The target was a bacterial protein containing a response regulatory domain. Its binding site was a mostly helical surface, flanked by loops, with a hydrophobic middle and charged edges.

Target sequence: MPALERILYVEDEEMLRTVTNLALTRIGKFTVELCDSGTKAVEMAKRFKPQLIMLDVMMPVMDGPATLRALQDDPETADIPVIFITAKVQPREVEAFLALGVVDVIAKPFEPMGLAGQVRGVWNRLNGGA

Starting minibinder, 64 residues: MDAEAIKKILEGLDPDERVEFLLPILWEVYQVHDDGFESKKERKKAFKKFLKIYKEFEKKEEKQ

Backbone model:
Amino acid sequence: MPALERILYVEDEEMLRTVTNLALTRIGKFTVELCDSGTKAVEMAKRFKPQLIMLDVMMPVMDGPATLRALQDDPETADIPVIFITAKVQPREVEAFLALGVVDVIAKPFEPMGLAGQVRGVWNRLNGGA
Amino acid sequence: MDAEAIKKILEGLDPDERVEFLLPILWEVYQVHDDGFESKKERKKAFKKFLKIYKEFEKKEEKQ
Repeated sequence: MPALERILYVEDEEMLRTVTNLALTRIGKFTVELCDSGTKAVEMAKRFKPQLIMLDVMMPVMDGPATLRALQDDPETADIPVIFITAKVQPREVEAFLALGVVDVIAKPFEPMGLAGQVRGVWNRLNGGA
Repeated sequence: MDAEAIKKILEGLDPDERVEFLLPILWEVYQVHDDGFESKKERKKAFKKFLKIYKEFEKKEEKQ
């Protein structure tokens, strides 16, 4: 697989979206497209063609699981790996999210200075962990 | 720490160092806000204040 460069980040909360964007673009040097709702995610993914989608679970109107399903239902986006980002989870909830088809779950609060490394670790595992 | 002190610190830093300095501060404002600020409006105002200072330095870099 090529190196991770292109990330679509879906998050409705402006402050978190801004902080996470700085962590990914300035620390991680990724090319990041920002999406502020699940309802826009499929169209934006088709346009931007990300290698990875980071997707907040708790969003109004269309939450992370619903957004994931919409991505999986469209053949142009169905194969893009998705990481869920979510507050506080029990092990059973992580297992349930993984069963939906995401490649990893990142808990909030995360360390913003370490986020880019964490995301690269997920990508490298997809390459090497098979 | 007030805006003048932050601006002075940022003037001595390169662009990557400025992110490393400000990102933890922005995160703390976002994270601790429900416990440490009087209202959500106050938290948002503080966040925008720090972000504005950062963006002013980005703008200066583009003009040089």

The middle of the site included the target's Met15, Leu16, Val19, Leu22, Pro112 and Met113, with Glu13 and Arg26 at the margins. The binder met it with its second and third helices. All structures and outcomes here came from computation, and none was measured in the laboratory. Each design was built on and compared with the working design, the best so far, which at first was the starting sequence.

The first design combined Asp16Glu and Leu23Met, and the predicted outcome was a loss. In the second helix, Met23 kept most of leucine's packing but lost the target's Val19, while Glu16 gave up a salt bridge to the target's Lys29. The binder's Pro24 also left the target's Met113, and any of these losses may have mattered.

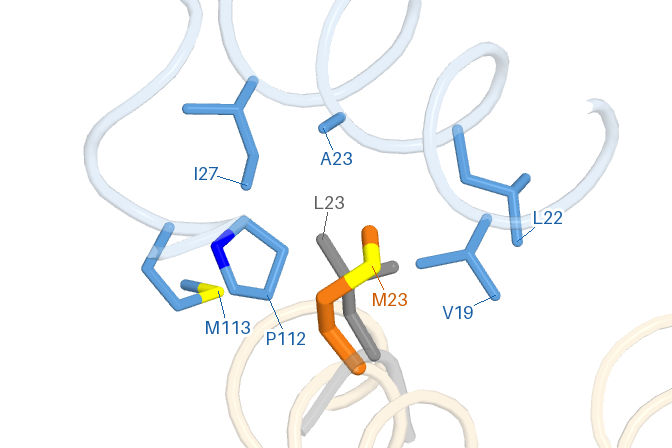
Leu23Met is shown near the target's Val19, Leu22 and Met113, with the old side chain gray, the new one orange and target residues blue. Each close-up shows one of several predicted models, with close polar atoms joined by dashes; the text follows the consensus of the predictions, so the two can differ.

With Val19Trp and Tyr30Ser, predicted engagement with the target faded sharply. The binder's Val19 had rested on the target's Arg26 and Ile27, and Tyr30 had hydrogen-bonded to the target's Glu13 while covering Met15 and Leu16. The variant could not be placed reliably. Serine was probably too short to stand in for tyrosine, and tryptophan may have been too bulky.

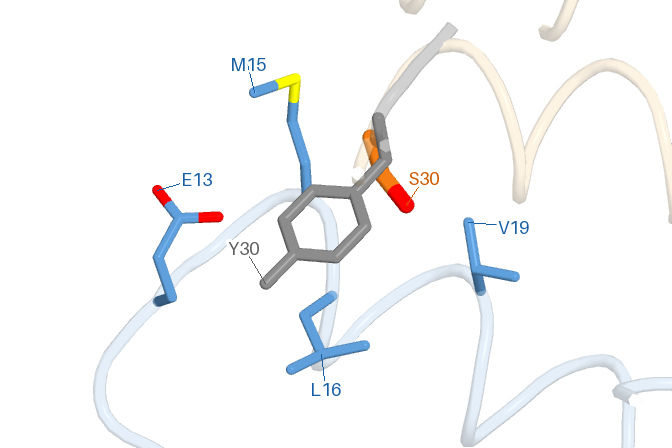
Tyr30Ser is shown beside the target's Glu13, Met15 and Leu16.

The variant with Lys44Gln and Phe47His was predicted to bind less favorably than the working design. In the third helix, Lys44 had only grazed the target's Met15, whereas Phe47 had lain across Met15, Thr18 and Val19. No dependable complex emerged, perhaps because a polar histidine suited that greasy patch poorly.

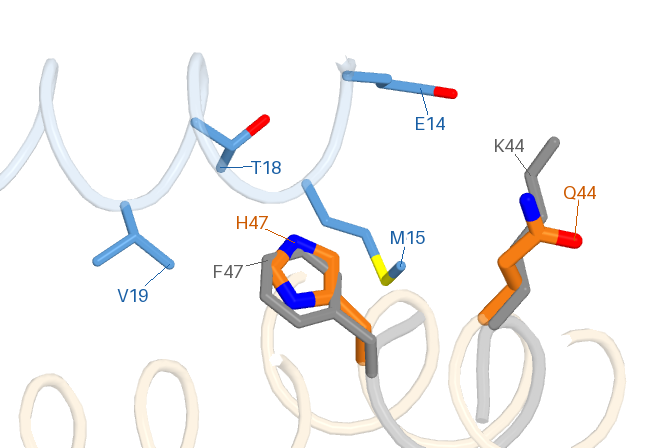
Phe47His and Lys44Gln are shown with the target's Met15, Thr18 and Val19.

When Phe47Tyr and Glu58His were applied, binding was expected to drop steeply. The new arrangement was uncertain, but tyrosine may have pushed a hydroxyl into the nonpolar patch under Phe47. Histidine also removed the negative charge that had paired Glu58, further along the third helix, with the target's Arg26.

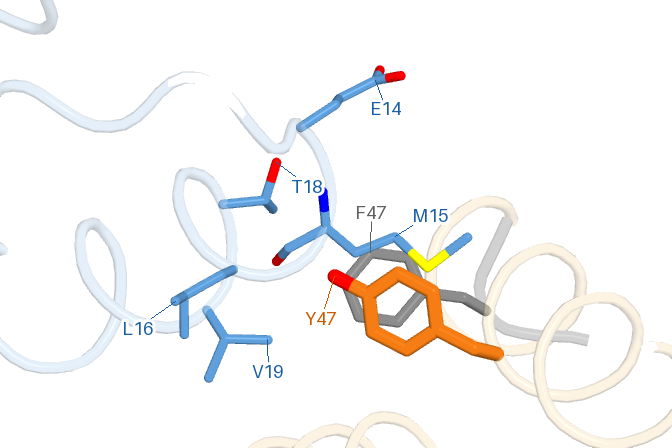
Phe47Tyr is shown among the target's Met15, Thr18 and Val19.

For Phe47Met with Leu51Phe, the computed outcome was a large loss. Both original side chains had touched the target's Thr18 from neighboring turns of the third helix. Moving the aromatic ring along by a turn may have spoiled their fit, though there was no trustworthy structure to confirm it.

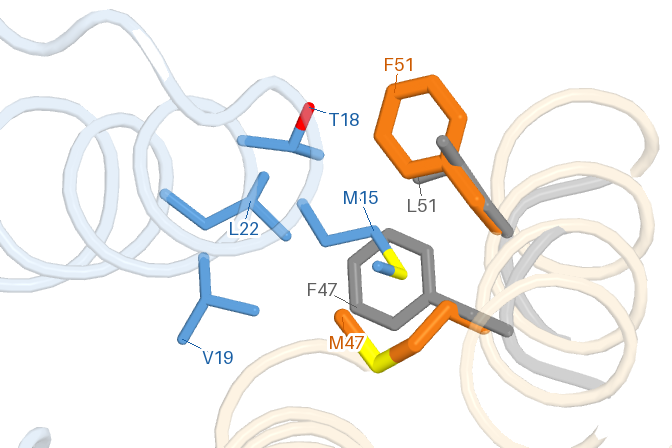
Phe47Met and Leu51Phe are shown with the target's Met15, Thr18, Val19 and Leu22.

With Leu23Ile and Trp27His, modelled engagement held about steady. Ile23 exchanged the target's Val19 and Ala23 for Ile27. A turn away, His27 kept the target's Val19 and Pro112 but lost tryptophan's reach to Leu16, Pro109 and Phe110. The binder also lost the Tyr30 hydrogen bond and Tyr54's contact with the target's Leu22. These contacts did not explain the even result, and neither change was kept.

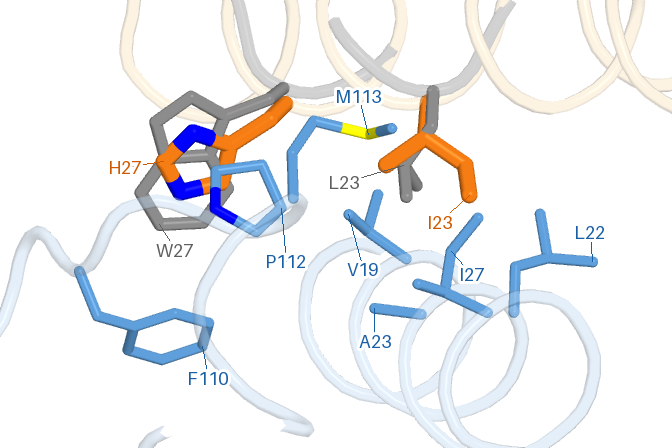
Leu23Ile and Trp27His are shown with the target's Val19, Leu22, Ile27 and Pro112.

The variant with Asp16Trp and Trp27Met was predicted to bind about as favorably as the working design. Met27 reached the same target residues as tryptophan, suggesting that a flexible hydrophobic chain could serve there. Trp16 traded the salt bridge for contact with the target's Ile27, while the binder's Tyr30 hydrogen bond and Tyr54 packing again disappeared. The working design stayed as it was.

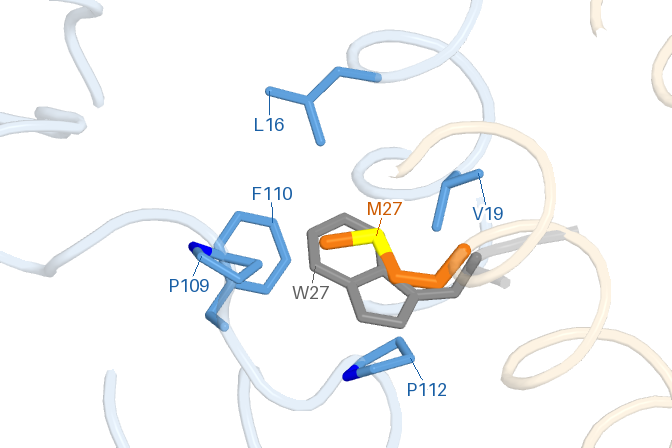
Trp27Met is shown against the target's Leu16, Val19, Pro109, Phe110 and Pro112.

Applying Leu26Arg and Leu51Val sent predicted binding far down. The binder's Leu26, in the second helix, had just brushed the target's Val19 and Leu22, and Leu51 had leaned on the target's Thr18. The variant found no convincing position, possibly because arginine brought charge to a hydrophobic surface or valine fell short of its partner.

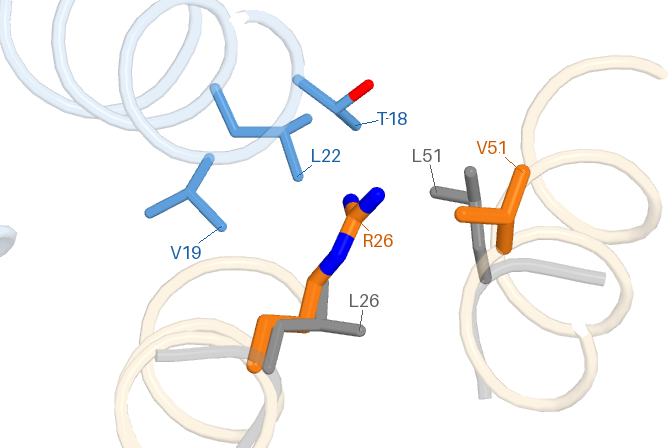
Leu26Arg and Leu51Val are shown near the target's Thr18, Val19 and Leu22.

The predicted outcome for Phe47Val with Glu58Asp was a heavy loss, and the complex could not be modelled reliably. Aspartate preserved the charge facing the target's Arg26, so the likelier cause was valine, which probably could not span the target's Met15, Thr18 and Val19 as the ring had.

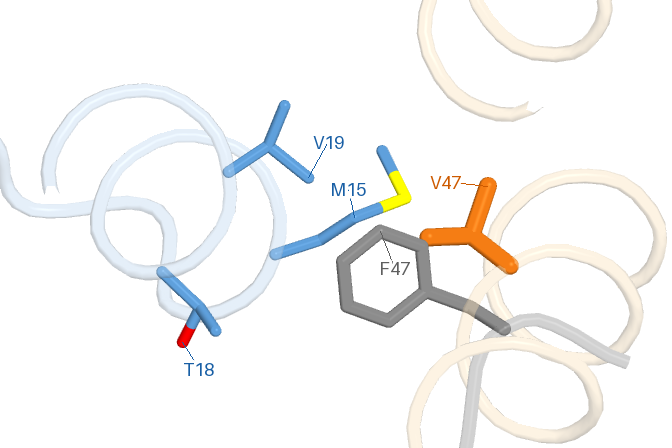
Phe47Val is shown with the target's Met15, Thr18 and Val19.

With Tyr30Trp and Phe47Met, computed engagement weakened greatly. Both original rings had bordered the target's Met15. The changes removed the hydroxyl that bonded to the target's Glu13 and the flat face at position 47, and either could explain why no clear binding geometry appeared.

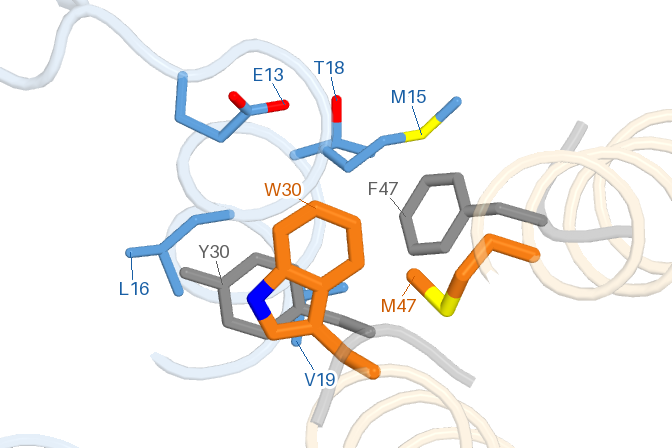
Tyr30Trp and Phe47Met are shown around the target's Glu13, Met15 and Val19.

The variant with Leu23Ile and Tyr54Met was predicted to bind more favorably, and it became the working design. Ile23 again reached the target's Ile27 in place of Val19 and Ala23. In the third helix, Met54 stayed on the target's Leu22 but lacked tyrosine's hydrogen bond to Arg26. The binder's Val19 left the target's Ile27, and Tyr30 left the target's Glu13. A better hydrophobic fit may have outweighed these losses, but neither change could be credited alone.

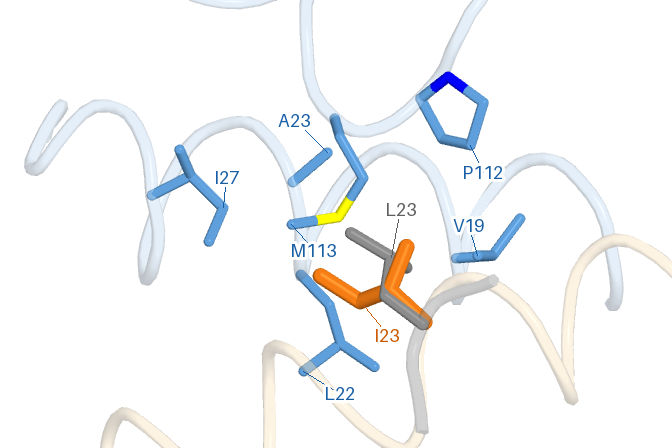
Leu23Ile is shown among the target's Leu22, Ile27, Pro112 and Met113.

When Arg43Leu and Phe47Met were added to this new working design, binding was expected to fall sharply. Arg43 and Phe47, a turn apart, had both pressed on the target's Met15. Replacing them may have uncovered that residue, although the variant's placement was too uncertain to tell.

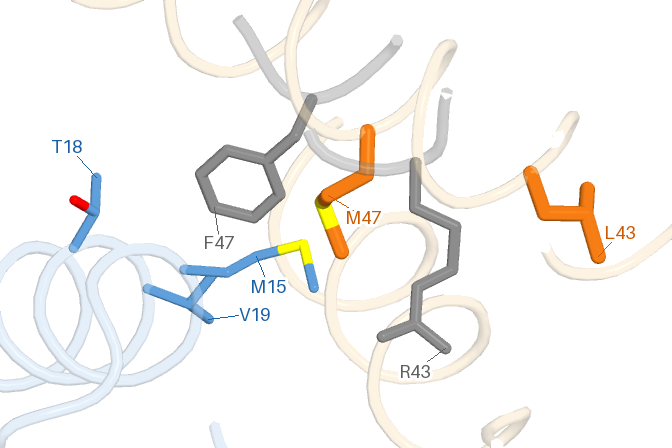
Phe47Met and Arg43Leu are shown beside the target's Met15, Thr18 and Val19.

For Asp16Gln with Leu26His, the modelled outcome was a large loss, with no credible bound structure. Asp16 had paired with the target's Lys29, and Leu26 by now sat against the target's Val19. Since an earlier design had shed that salt bridge without a net cost, the polar histidine seemed the more probable cause.

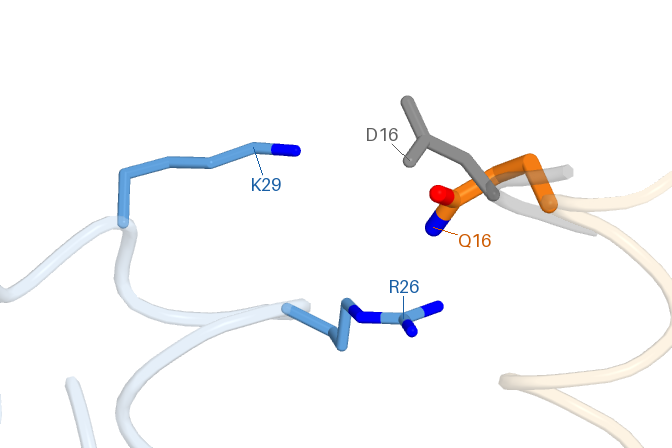
Asp16Gln is shown near the target's Arg26 and Lys29.

With Asp16Glu and Leu51Tyr, predicted engagement remained roughly level. Glu16 held the salt bridge to the target's Lys29 this time, and Tyr51 extended from the target's Thr18 to Leu22 as well. The added contact brought no evident benefit, and the pair was not carried forward.

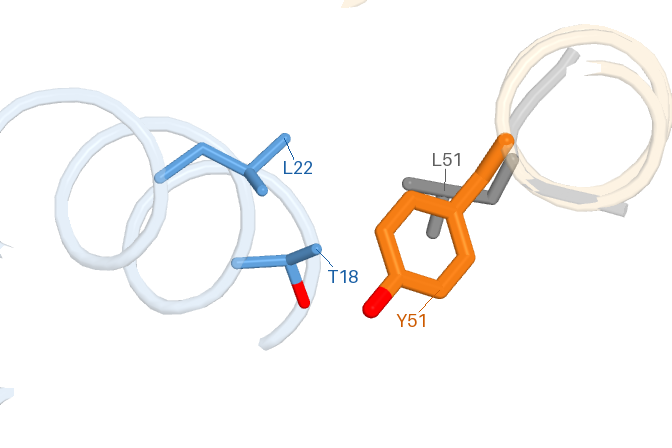
Leu51Tyr is shown with the target's Thr18 and Leu22.

The variant with Glu20Arg and Pro24Leu was computed to bind more favorably, and both changes joined the working design. Both positions touched the target's Met113 before and after. Tyr30 regained its hydrogen bond and packing with the target's Glu13, while Asp16 lost the target's Lys29 and Ile23 lost the target's Pro112. Removing a proline may have steadied the second helix, and arginine may have suited the target's nearby Glu111, but the changes were not tested separately.

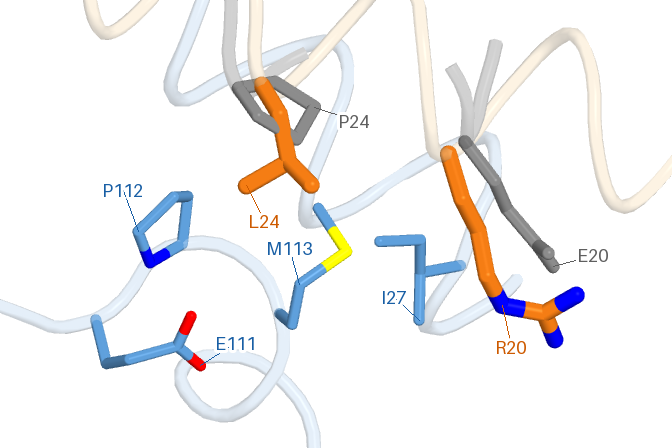
Glu20Arg and Pro24Leu are shown with the target's Ile27, Glu111, Pro112 and Met113.

When Leu26Met and Glu58Asp were applied, predicted binding went up, and both were kept. Met26 lay against the target's Leu22, where leucine had touched Val19, and the shorter Asp58 retained the salt bridge to the target's Arg26. Either might have improved the fit. The result also suggested that aspartate had not caused the earlier loss alongside Phe47Val.

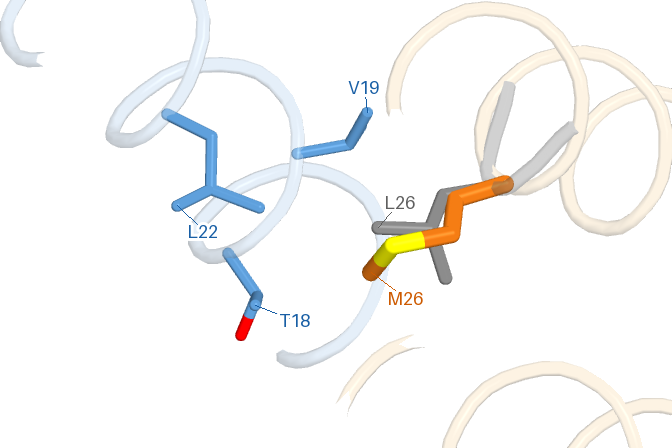
Leu26Met is shown beside the target's Thr18, Val19 and Leu22.

That design was the best overall and was predicted to bind far better than the start. It carried Glu20Arg, Leu23Ile, Pro24Leu, Leu26Met, Tyr54Met and Glu58Asp.

Final sequence: MDAEAIKKILEGLDPDERVRFLILIMWEVYQVHDDGFESKKERKKAFKKFLKIMKEFDKKEEKQ

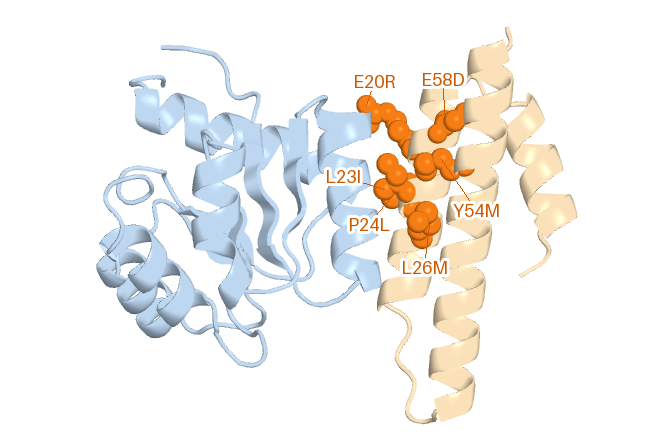
The whole final complex is shown with the target pale blue, the binder pale orange and the side chains that differ from the start as orange spheres.

For this target, the predictions favored a broad hydrophobic face with polar partners at its edges. The best design kept Phe47 over the target's Met15, Thr18 and Val19, and Tyr30 bonded to the target's Glu13. Its Trp27 lay between the target's Leu16 and Pro112, although designs with methionine or histidine there held level. Nonaromatic hydrophobic side chains suited binder positions 23, 26 and 54, around the target's Leu22, and position 24, against the target's Met113. At the rim, the predictions favored Arg20, together with Leu24, and an acid at position 58 for the target's Arg26, while the salt bridge from position 16 appeared dispensable.

The predictions argued against replacing Phe47 or Tyr30, or putting a charged or polar side chain at position 26. Every design that did so fared worse, though always with a second change present, so the warning was strongest for Phe47, where losses recurred across different replacements and partners.